# A minibinder against a bacterial GAF domain-containing protein

The target was a GAF domain-containing protein from Hyphomicrobiales, possibly represented here by a single domain. Its binding site combined a largely polar stretch of loops with a helical patch bearing aromatic and aliphatic side chains. Every structure and outcome below reflects how a structure prediction model saw the interface, and none was measured in a laboratory.

Target sequence: MSEMSPHTAPVAQDPELVARIEAILNTLLDATGASRGTFRADDPARGWQADTPCAEVLRHDAPTMMNDASVNHRAAATIQWIIRTGEILKQEDLTKVEADPPWQLIQIFKAKSQMVGPVYKGDWVYGWVSAHDVTGPRPWTDADETAMKQAMAEVGALVL

Starting binder sequence: MLSRREEELEEFFENLDGKELSEEQDEFYKDVLEEVLLRYFPDNEEEVERYRRRFERRRRRRRR

This is the structural model for those sequences.
């Protein structure tokens, strides 16, 4: 019934594409049991800046990150680690990590653990898929990682 | 010389500087910032009020 006005939320340039990404994120959350799935990318042609999610799905009353523009995500230690290593980041407990997430992820967006996988365009980390759990620290199993790899591949096929 | 919490808040405002926020985003940050400030400065009402006023001044200047 009510609509978001253009000045209160990011305007999706392709709402059908966003809905398809949301479906991929929903599958990731179903498989992992996580609380929040996001996709972020830097793509000026699509109007995407990674500081705000391109798409997001929520569970467990997790707070939305769609209204946040306060973090330079690509510069964060976690994303730089992914860029440097090319690996999926798996952080069981965000208070006990070597690559610090942005403080907002913990203090505002209430994440306790996360798994983050890059989406490549050639050698460039075009964007990344995240799964956050706001209910507590947790291990990220091989099955969870497999679900993340599938989400990464499917998002990449849609947007590249 | 800033504490870690003050450095985090300075970065928060710096990253928002120059960005146009919707009314919904302004209300979101107002609520969230209040919660964080009370946790960060539980016995320093002056510091809480300083950041609260800083955010409100930013909101007023950026409205069209």
């Amino acid at each position: 019934m009510s609509e978001m006005s253009p000045h209160t939320a990011p305007v999706a340039q392709d709402p059908e594409l966003v809905a398809r990404i949301e479906a991929i994120l929903n599958t990731l959350l179903d498989a992992t049991g996580a609380s929040r799935g996001t996709f972020r990318a830097d793509d000026p042609a699509r109007g995407w800046q990674a500081d705000t999610p391109c798409a997001e799905v929520l569970r467990h009353d997790a707070p939305t990150m769609m209204n946040d523009a306060s973090v330079n995500h690509r510069a964060a230690a976690t994303i730089q680690w992914i860029i440097r290593t090319g690996e999926i980041l798996k952080q069981e407990d965000l208070t006990k990590v070597e690559a610090d997430p942005p403080w907002q992820l913990i203090q505002i967006f209430k994440a306790k653990s996360q798994m983050v996988g890059p989406v490549y365009k050639g050698d460039w980390v075009y964007g990344w898929v995240s799964a956050h759990d706001v209910t507590g620290p947790r291990p990220w199993t091989d099955a969870d990682e497999t679900a993340m790899k599938q989400a990464m591949a499917e998002v990449g096929a849609l947007v590249l | 010389m800033l504490s870690r919490r003050e450095e985090e808040l300075e970065e928060f405002f710096e990253n928002l500087d120059g960005k146009e926020l919707s009314e919904e985003q302004d209300e979101f940050y107002k609520d969230v910032l209040e919660e964080v400030l009370l946790r960060y400065f539980p016995d320093n009402e002056e510091e809480v009020e300083r950041y609260r006023r800083r955010f409100e001044r930013r909101r007023r200047r950026r409205r069209r």

The 64-residue binder engaged the site through its first two helices and their connecting loop. Its Asn15, Lys19, Gln25 and Tyr29 made polar contacts with the target's loops, at Asp51 and from Asn67 to Ser70. Its Phe12, Phe28, Val32 and Val36 lay against the hydrophobic surface formed by target Trp103, Ile108 and Phe109. Each step introduced mutations into the baseline, the best design up to that point, and was judged against it.

## The Asn67 backbone and the Trp103 ring

Step 1 introduced p.Gln25Leu into helix 2, where the glutamine rested against target Asn67 and hydrogen-bonded to its backbone. The modelled interaction became far weaker, and the mutation was discarded. The variant could not be placed reliably on the target. Leucine's side chain cannot form hydrogen bonds, so loss of the backbone contact was a plausible cause.

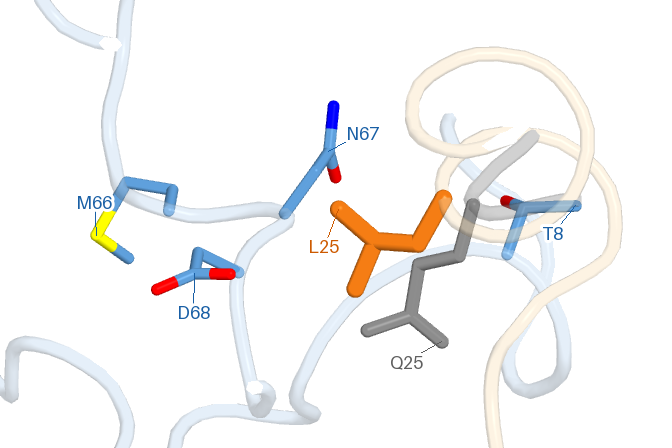
The p.Gln25Leu variant overlaid on the baseline pose, with the old side chain gray, the new one orange, and target Thr8, Met66, Asn67 and Asp68 blue. Only one of the repeated predictions is pictured each time, with dashes for its possible hydrogen bonds; the text counts only contacts that most of the models share.

Step 2 made p.Leu9Met in helix 1, replacing a leucine that only grazed target Trp103. The modelled interaction grew stronger, and this design became the baseline. Met9 now lay against the tryptophan, probably because its longer, flexible side chain could reach the indole ring more readily than branched leucine.

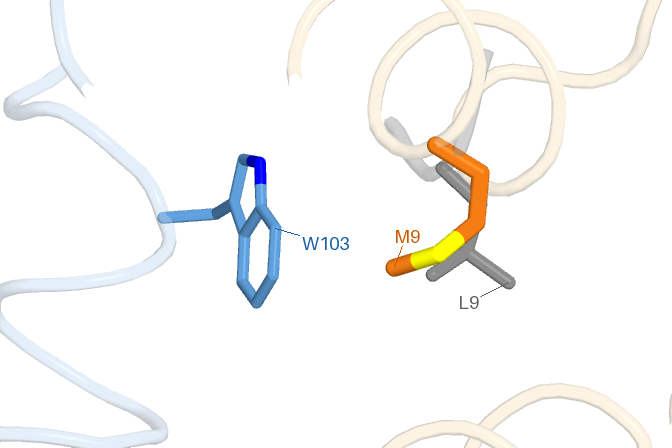
The p.Leu9Met mutation beside target Trp103.

Step 3 tested p.Glu8Leu at the neighbouring position, which also contacted target Trp103. A much weaker modelled interaction resulted, so Glu8 stayed. No dependable pose emerged to explain the loss, but proximity to an aromatic ring evidently did not guarantee a benefit from added hydrophobicity.

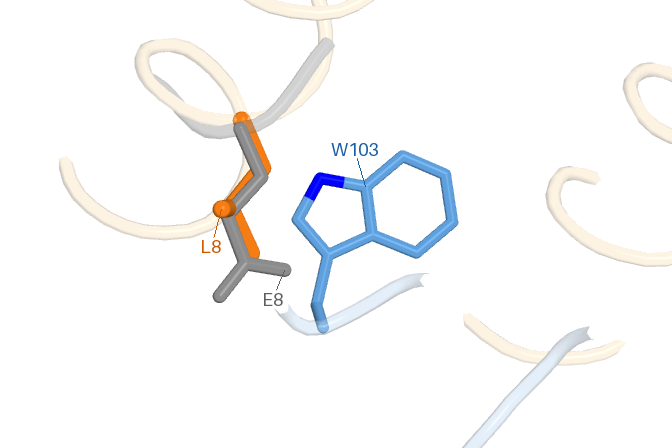
The p.Glu8Leu variant overlaid on the baseline pose near target Trp103.

## The polar loops and the interface rim

Step 4 combined p.Phe12Glu, p.Lys19Gln and p.Arg39His. In helix 1, Phe12 spanned target Ser70 and Trp103. In the binder's loop, Lys19 formed a salt bridge with target Asp51 and a hydrogen bond to the Ala69 backbone, while Arg39 in helix 2 hydrogen-bonded to target Gln107. The modelled interaction weakened sharply, and the set was dropped. There was no trustworthy pose. Putting a charge into an aromatic contact and removing a salt bridge were both plausible costs, though neither was isolated.

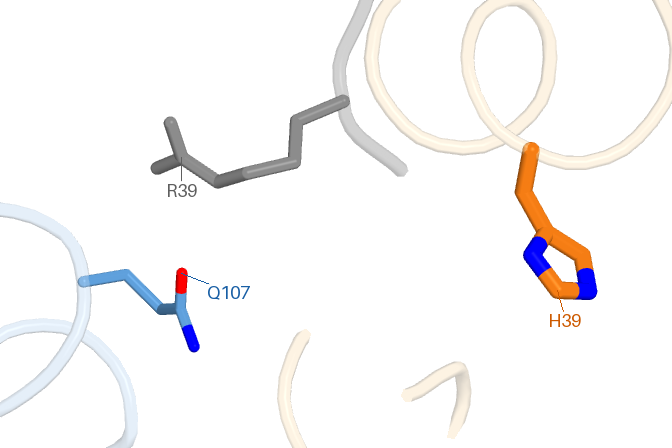
The p.Arg39His mutation overlaid on the baseline pose beside target Gln107.

Step 5 made p.Glu7Leu at a helix 1 position without lasting target contact. The modelled interaction was essentially unchanged, and the baseline was retained. Leucine found no partner either, consistent with a position outside the interface.

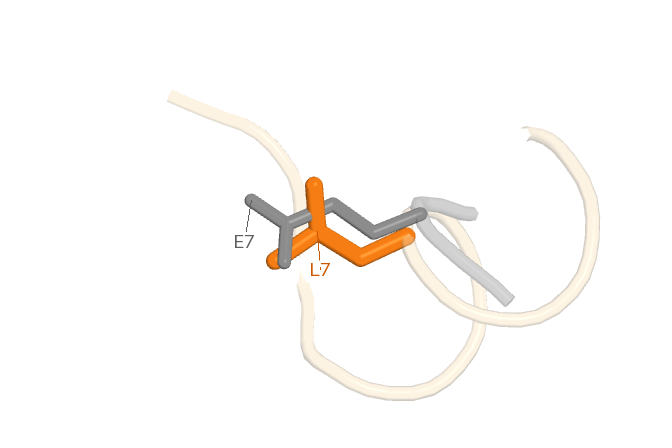
The p.Glu7Leu mutation, with no target residue near enough to draw.

Step 6 joined p.Arg4Asn, p.Leu16Glu and p.Lys19Leu. From helix 1, Arg4 paired with target Asp100 and Leu16 touched target Ser70, while the binder's Lys19 held target Asp51 and Ala69. The modelled interaction was far weaker, and none was kept. The binder's placement became uncertain. Removing two positive charges and adding a negative one probably suited this aspartate-bearing surface poorly.

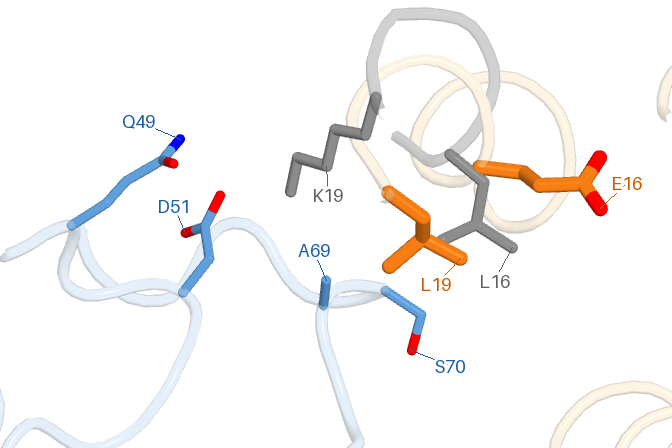
The p.Lys19Leu and p.Leu16Glu mutations overlaid on the baseline pose near target Gln49, Asp51, Ala69 and Ser70.

Step 7 introduced p.Gln25Arg, replacing the glutamine bonded to the backbone of target Asn67. This greatly weakened the modelled interaction, and the baseline stood. Arginine can also donate hydrogen bonds, and without a reliable pose the reason remained unclear.

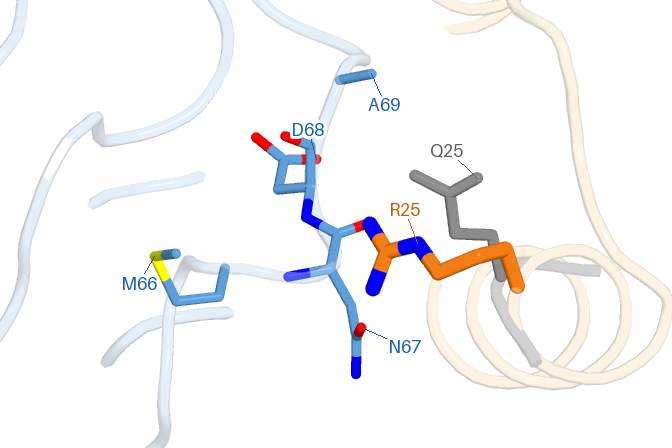
The p.Gln25Arg variant overlaid on the baseline pose beside target Met66, Asn67, Asp68 and Ala69.

Step 8 grouped p.Arg4Lys, p.Gly18Ser and p.Gln25Arg. The binder's Arg4 and Gln25 engaged target Asp100 and Asn67 respectively, whereas its loop residue Gly18 had no regular partner. Again the modelled interaction became much weaker, and the variant was set aside. No convincing pose was found, so the two accompanying mutations had not rescued Arg25.

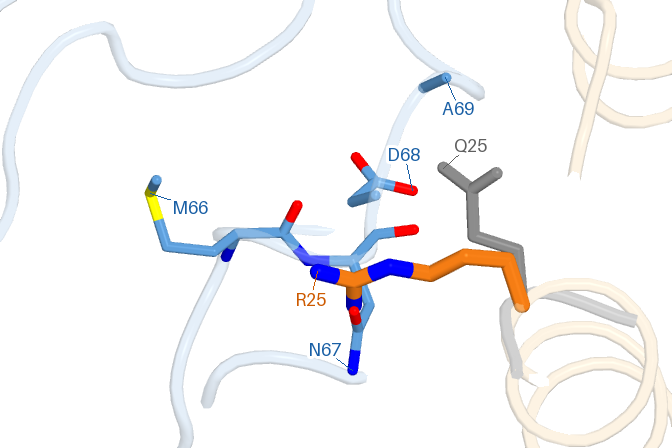
The p.Gln25Arg mutation of step 8 overlaid on the baseline pose near target Met66 through Ala69.

## The helical patch around Gln107 and Trp103

Step 9 brought together p.Arg39Lys, p.Glu47Val and p.Arg58Met. The binder's Arg39 bonded to the side chain and backbone of target Gln107 but sat near the like charge of target Lys110. The other two positions, in helix 3, made no persistent target contact. The modelled interaction strengthened, and all three were carried forward. Lys39 kept the side-chain hydrogen bond, binder Leu16 gained contact with target Ala69, and the helix 3 positions stayed uninvolved. Reduced repulsion may have helped, but no single mutation could be credited.

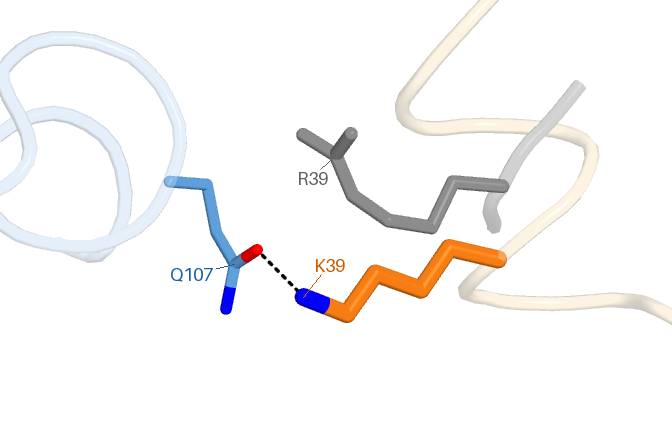
The p.Arg39Lys mutation beside target Gln107.

Step 10 made p.Phe13Leu and p.Glu14Asp in helix 1 and p.Arg52Leu in helix 3, all at positions lacking stable target contact. The modelled interaction came out weaker, and the baseline was kept. The new residues also stayed clear of the target. Binder Phe12 and Lys19 gained packing against target Gln104 and Ala69, but binder Glu35 lost its salt bridge to target Lys110, and binder Tyr40 left target Gln107. The mutations may have acted indirectly by shifting the helices.

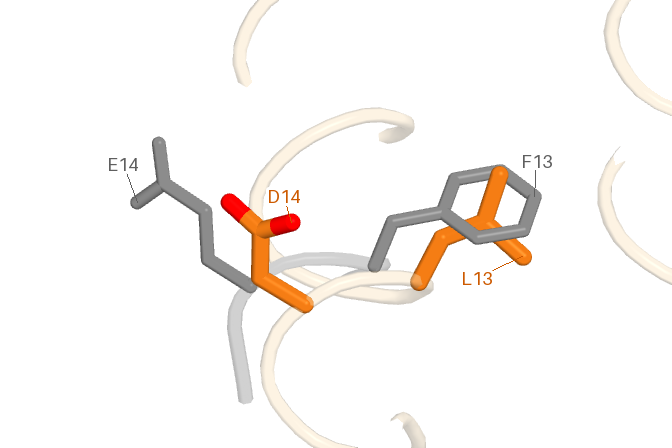
The p.Phe13Leu and p.Glu14Asp mutations, with no target residue near enough to draw.

Step 11 tested p.Tyr40Phe in helix 2, where the tyrosine leaned on target Gln107. A stronger modelled interaction made this the new baseline. Phe40 contacted both Gln107 and Trp103 of the target, suggesting that removing the hydroxyl let the ring settle further onto the hydrophobic patch. The gain came although binder Glu8 lost a backbone hydrogen bond to Trp103 and binder Lys39 now lay near target Lys110.

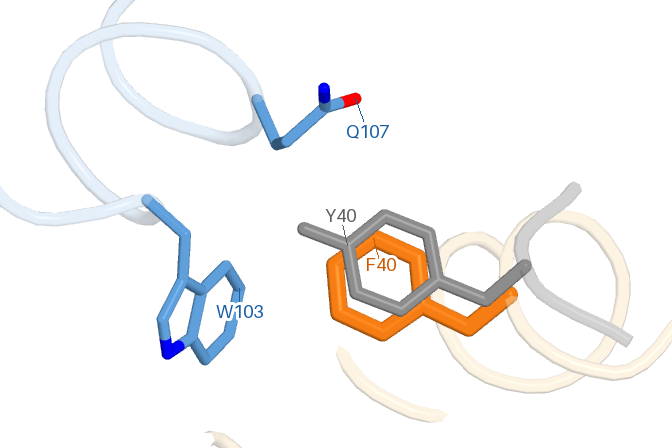
The p.Tyr40Phe mutation with target Trp103 and Gln107.

Step 12 introduced p.Glu8Phe, replacing the glutamate that still lay against target Trp103. The modelled interaction turned far weaker, and Glu8 was retained. No reliable pose was obtained. Together with the leucine result, this suggested that the position needed a polar or charged tip, perhaps because it remained partly exposed to water.

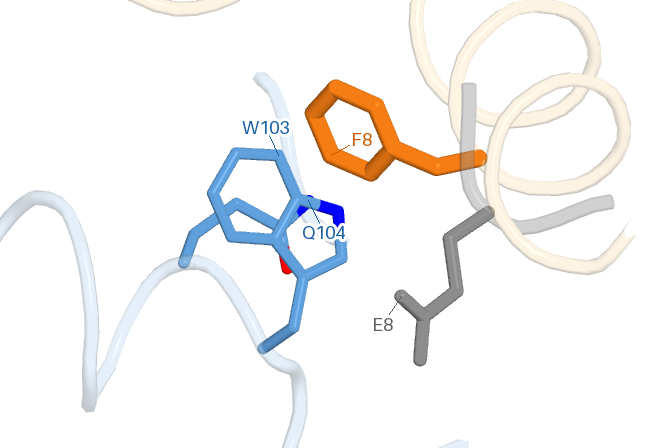
The p.Glu8Phe variant overlaid on the baseline pose near target Trp103 and Gln104.

## The loop surface around Asp51 and Ser70

Step 13 combined p.Glu8Arg, p.Lys19Trp and p.Gln25Glu. On the target, the original glutamate touched Trp103, the lysine held Asp51 and Ala69, and the glutamine bonded to Asn67. The modelled interaction weakened greatly, and the set was rejected. The pose was unresolved, although losing the salt bridge and bringing a negative charge toward acidic loops could both have contributed.

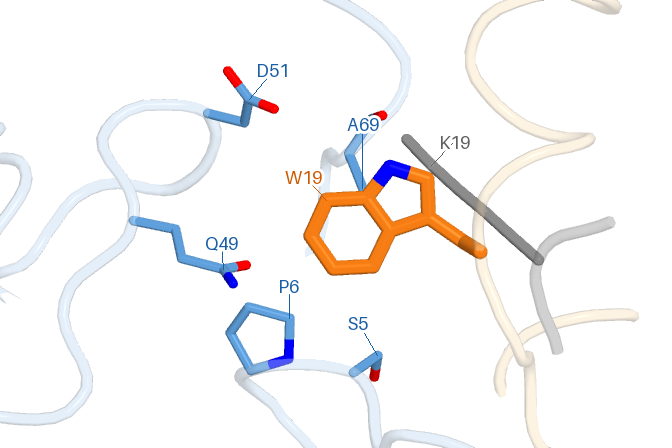
The p.Lys19Trp mutation overlaid on the baseline pose among target Ser5, Pro6, Gln49, Asp51 and Ala69.

Step 14 made p.Ser22Thr in the binder's loop, with p.Gln25Arg and p.Leu38Pro in helix 2. Of the original residues, only Gln25 consistently touched the target, at the Asn67 backbone. The modelled interaction became stronger, and all three entered the baseline. Arg25 preserved that hydrogen bond and added one to target Thr52, while binder Phe28 gained contact with target Asp68. The binder's Arg4 and Leu16 lost their respective contacts with target Asp100 and Ala69.

Since arginine had fared badly in steps 7 and 8, its value apparently depended on context. Thr22, the usually helix-disrupting Pro38, or the mutations adopted in between may have altered its placement.

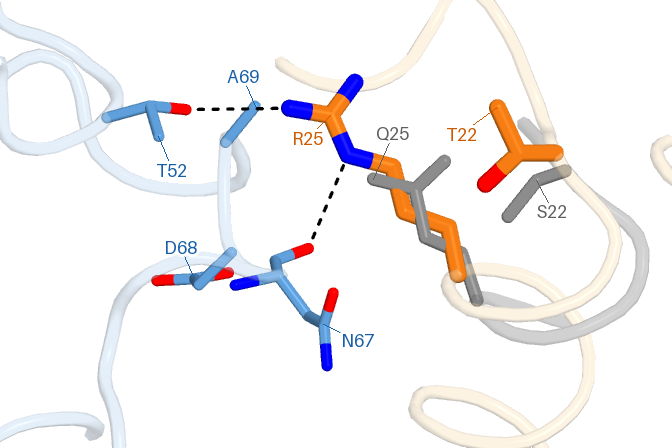
The p.Gln25Arg and p.Ser22Thr mutations with target Thr52, Asn67, Asp68 and Ala69.

Step 15 applied p.Arg25Glu, reversing the charge of the residue bonded to target Thr52 and Asn67. This weakened the modelled interaction, so Arg25 remained. Glu25 merely brushed target His7, Thr8 and Asn67. Binder Phe28 lost its packing against target Asn67, Asp68 and Phe109, although binder Val32 reached target Trp103. Glutamate could not replace arginine as a hydrogen-bond donor and may have been repelled by nearby aspartates.

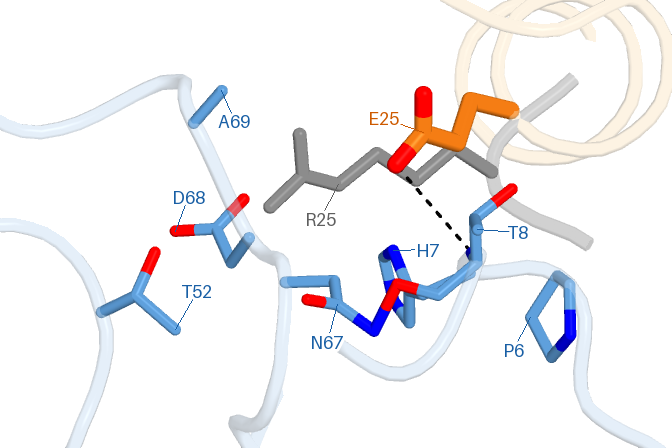
The p.Arg25Glu mutation with target residues including His7, Thr8, Thr52, Asn67 and Asp68.

Step 16 tested p.Leu16Tyr, where the leucine rested on target Ser70. The modelled interaction was much weaker, and the mutation was not adopted. Tyr16 made no sustained target contact. The binder also lost the hydrogen bonds from Lys19 to target Ala69 and from Arg25 to target Thr52, along with the contact of Phe28 with target Asp68. The larger ring probably fitted poorly and disturbed the binder's seating along the loops.

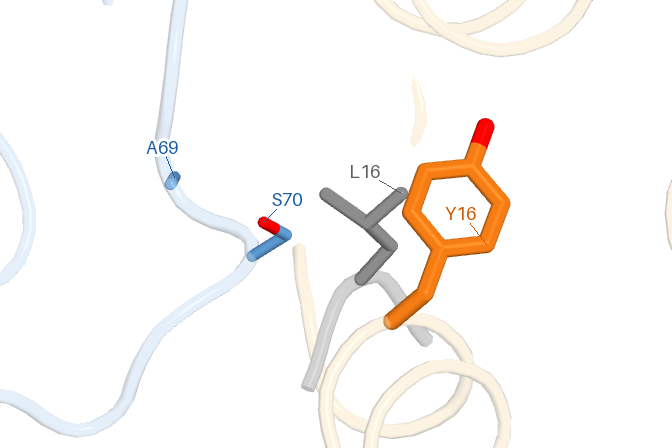
The p.Leu16Tyr mutation beside target Ala69 and Ser70.

## The interface as a whole

The best design came from step 14 and carried p.Leu9Met, p.Ser22Thr, p.Gln25Arg, p.Leu38Pro, p.Arg39Lys, p.Tyr40Phe, p.Glu47Val and p.Arg58Met. Its modelled interaction was far stronger than that of the starting binder, and its interface was predicted with confidence.

Final binder sequence: MLSRREEEMEEFFENLDGKELTEERDEFYKDVLEEVLPKFFPDNEEVVERYRRRFERMRRRRRR

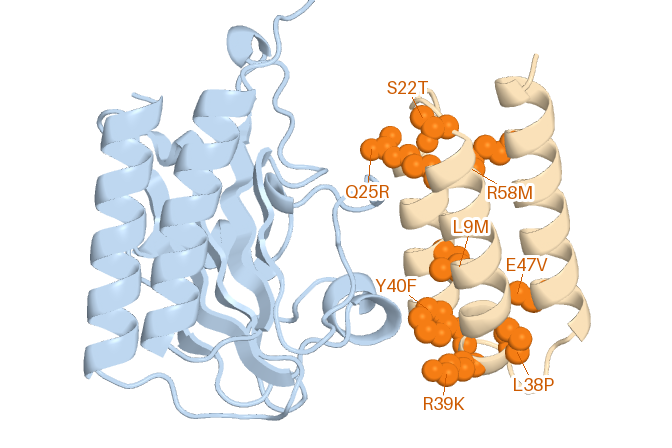
The whole final complex, with the target pale blue, the binder pale orange, and side chains that differ from the start as orange spheres.

On the helical patch, the predictions favored surrounding target Trp103 with the binder's hydrophobic Met9, Phe12, Val36 and Phe40, while its Phe28 and Val32 covered the surface around target Ile108 and Phe109. Only Met9 and Phe40 were shown to help individually. At the rim, binder Glu8 was preferred to leucine or phenylalanine, and binder Glu35 supplied an opposite charge for target Lys110.

Along the loops, the predictions favored hydrogen-bond donors and a positive partner for target Asp51, provided by binder Asn15, Tyr29 and Lys19. Binder position 25 suited a donor able to reach the target's Asn67 backbone, either glutamine or, in a compatible background, arginine. The predictions argued against leucine or glutamate there, against bulky tyrosine in place of Leu16 and, on the evidence of combined mutations only, against replacing Lys19. They also cautioned against assuming that residues outside the contact surface could be changed freely.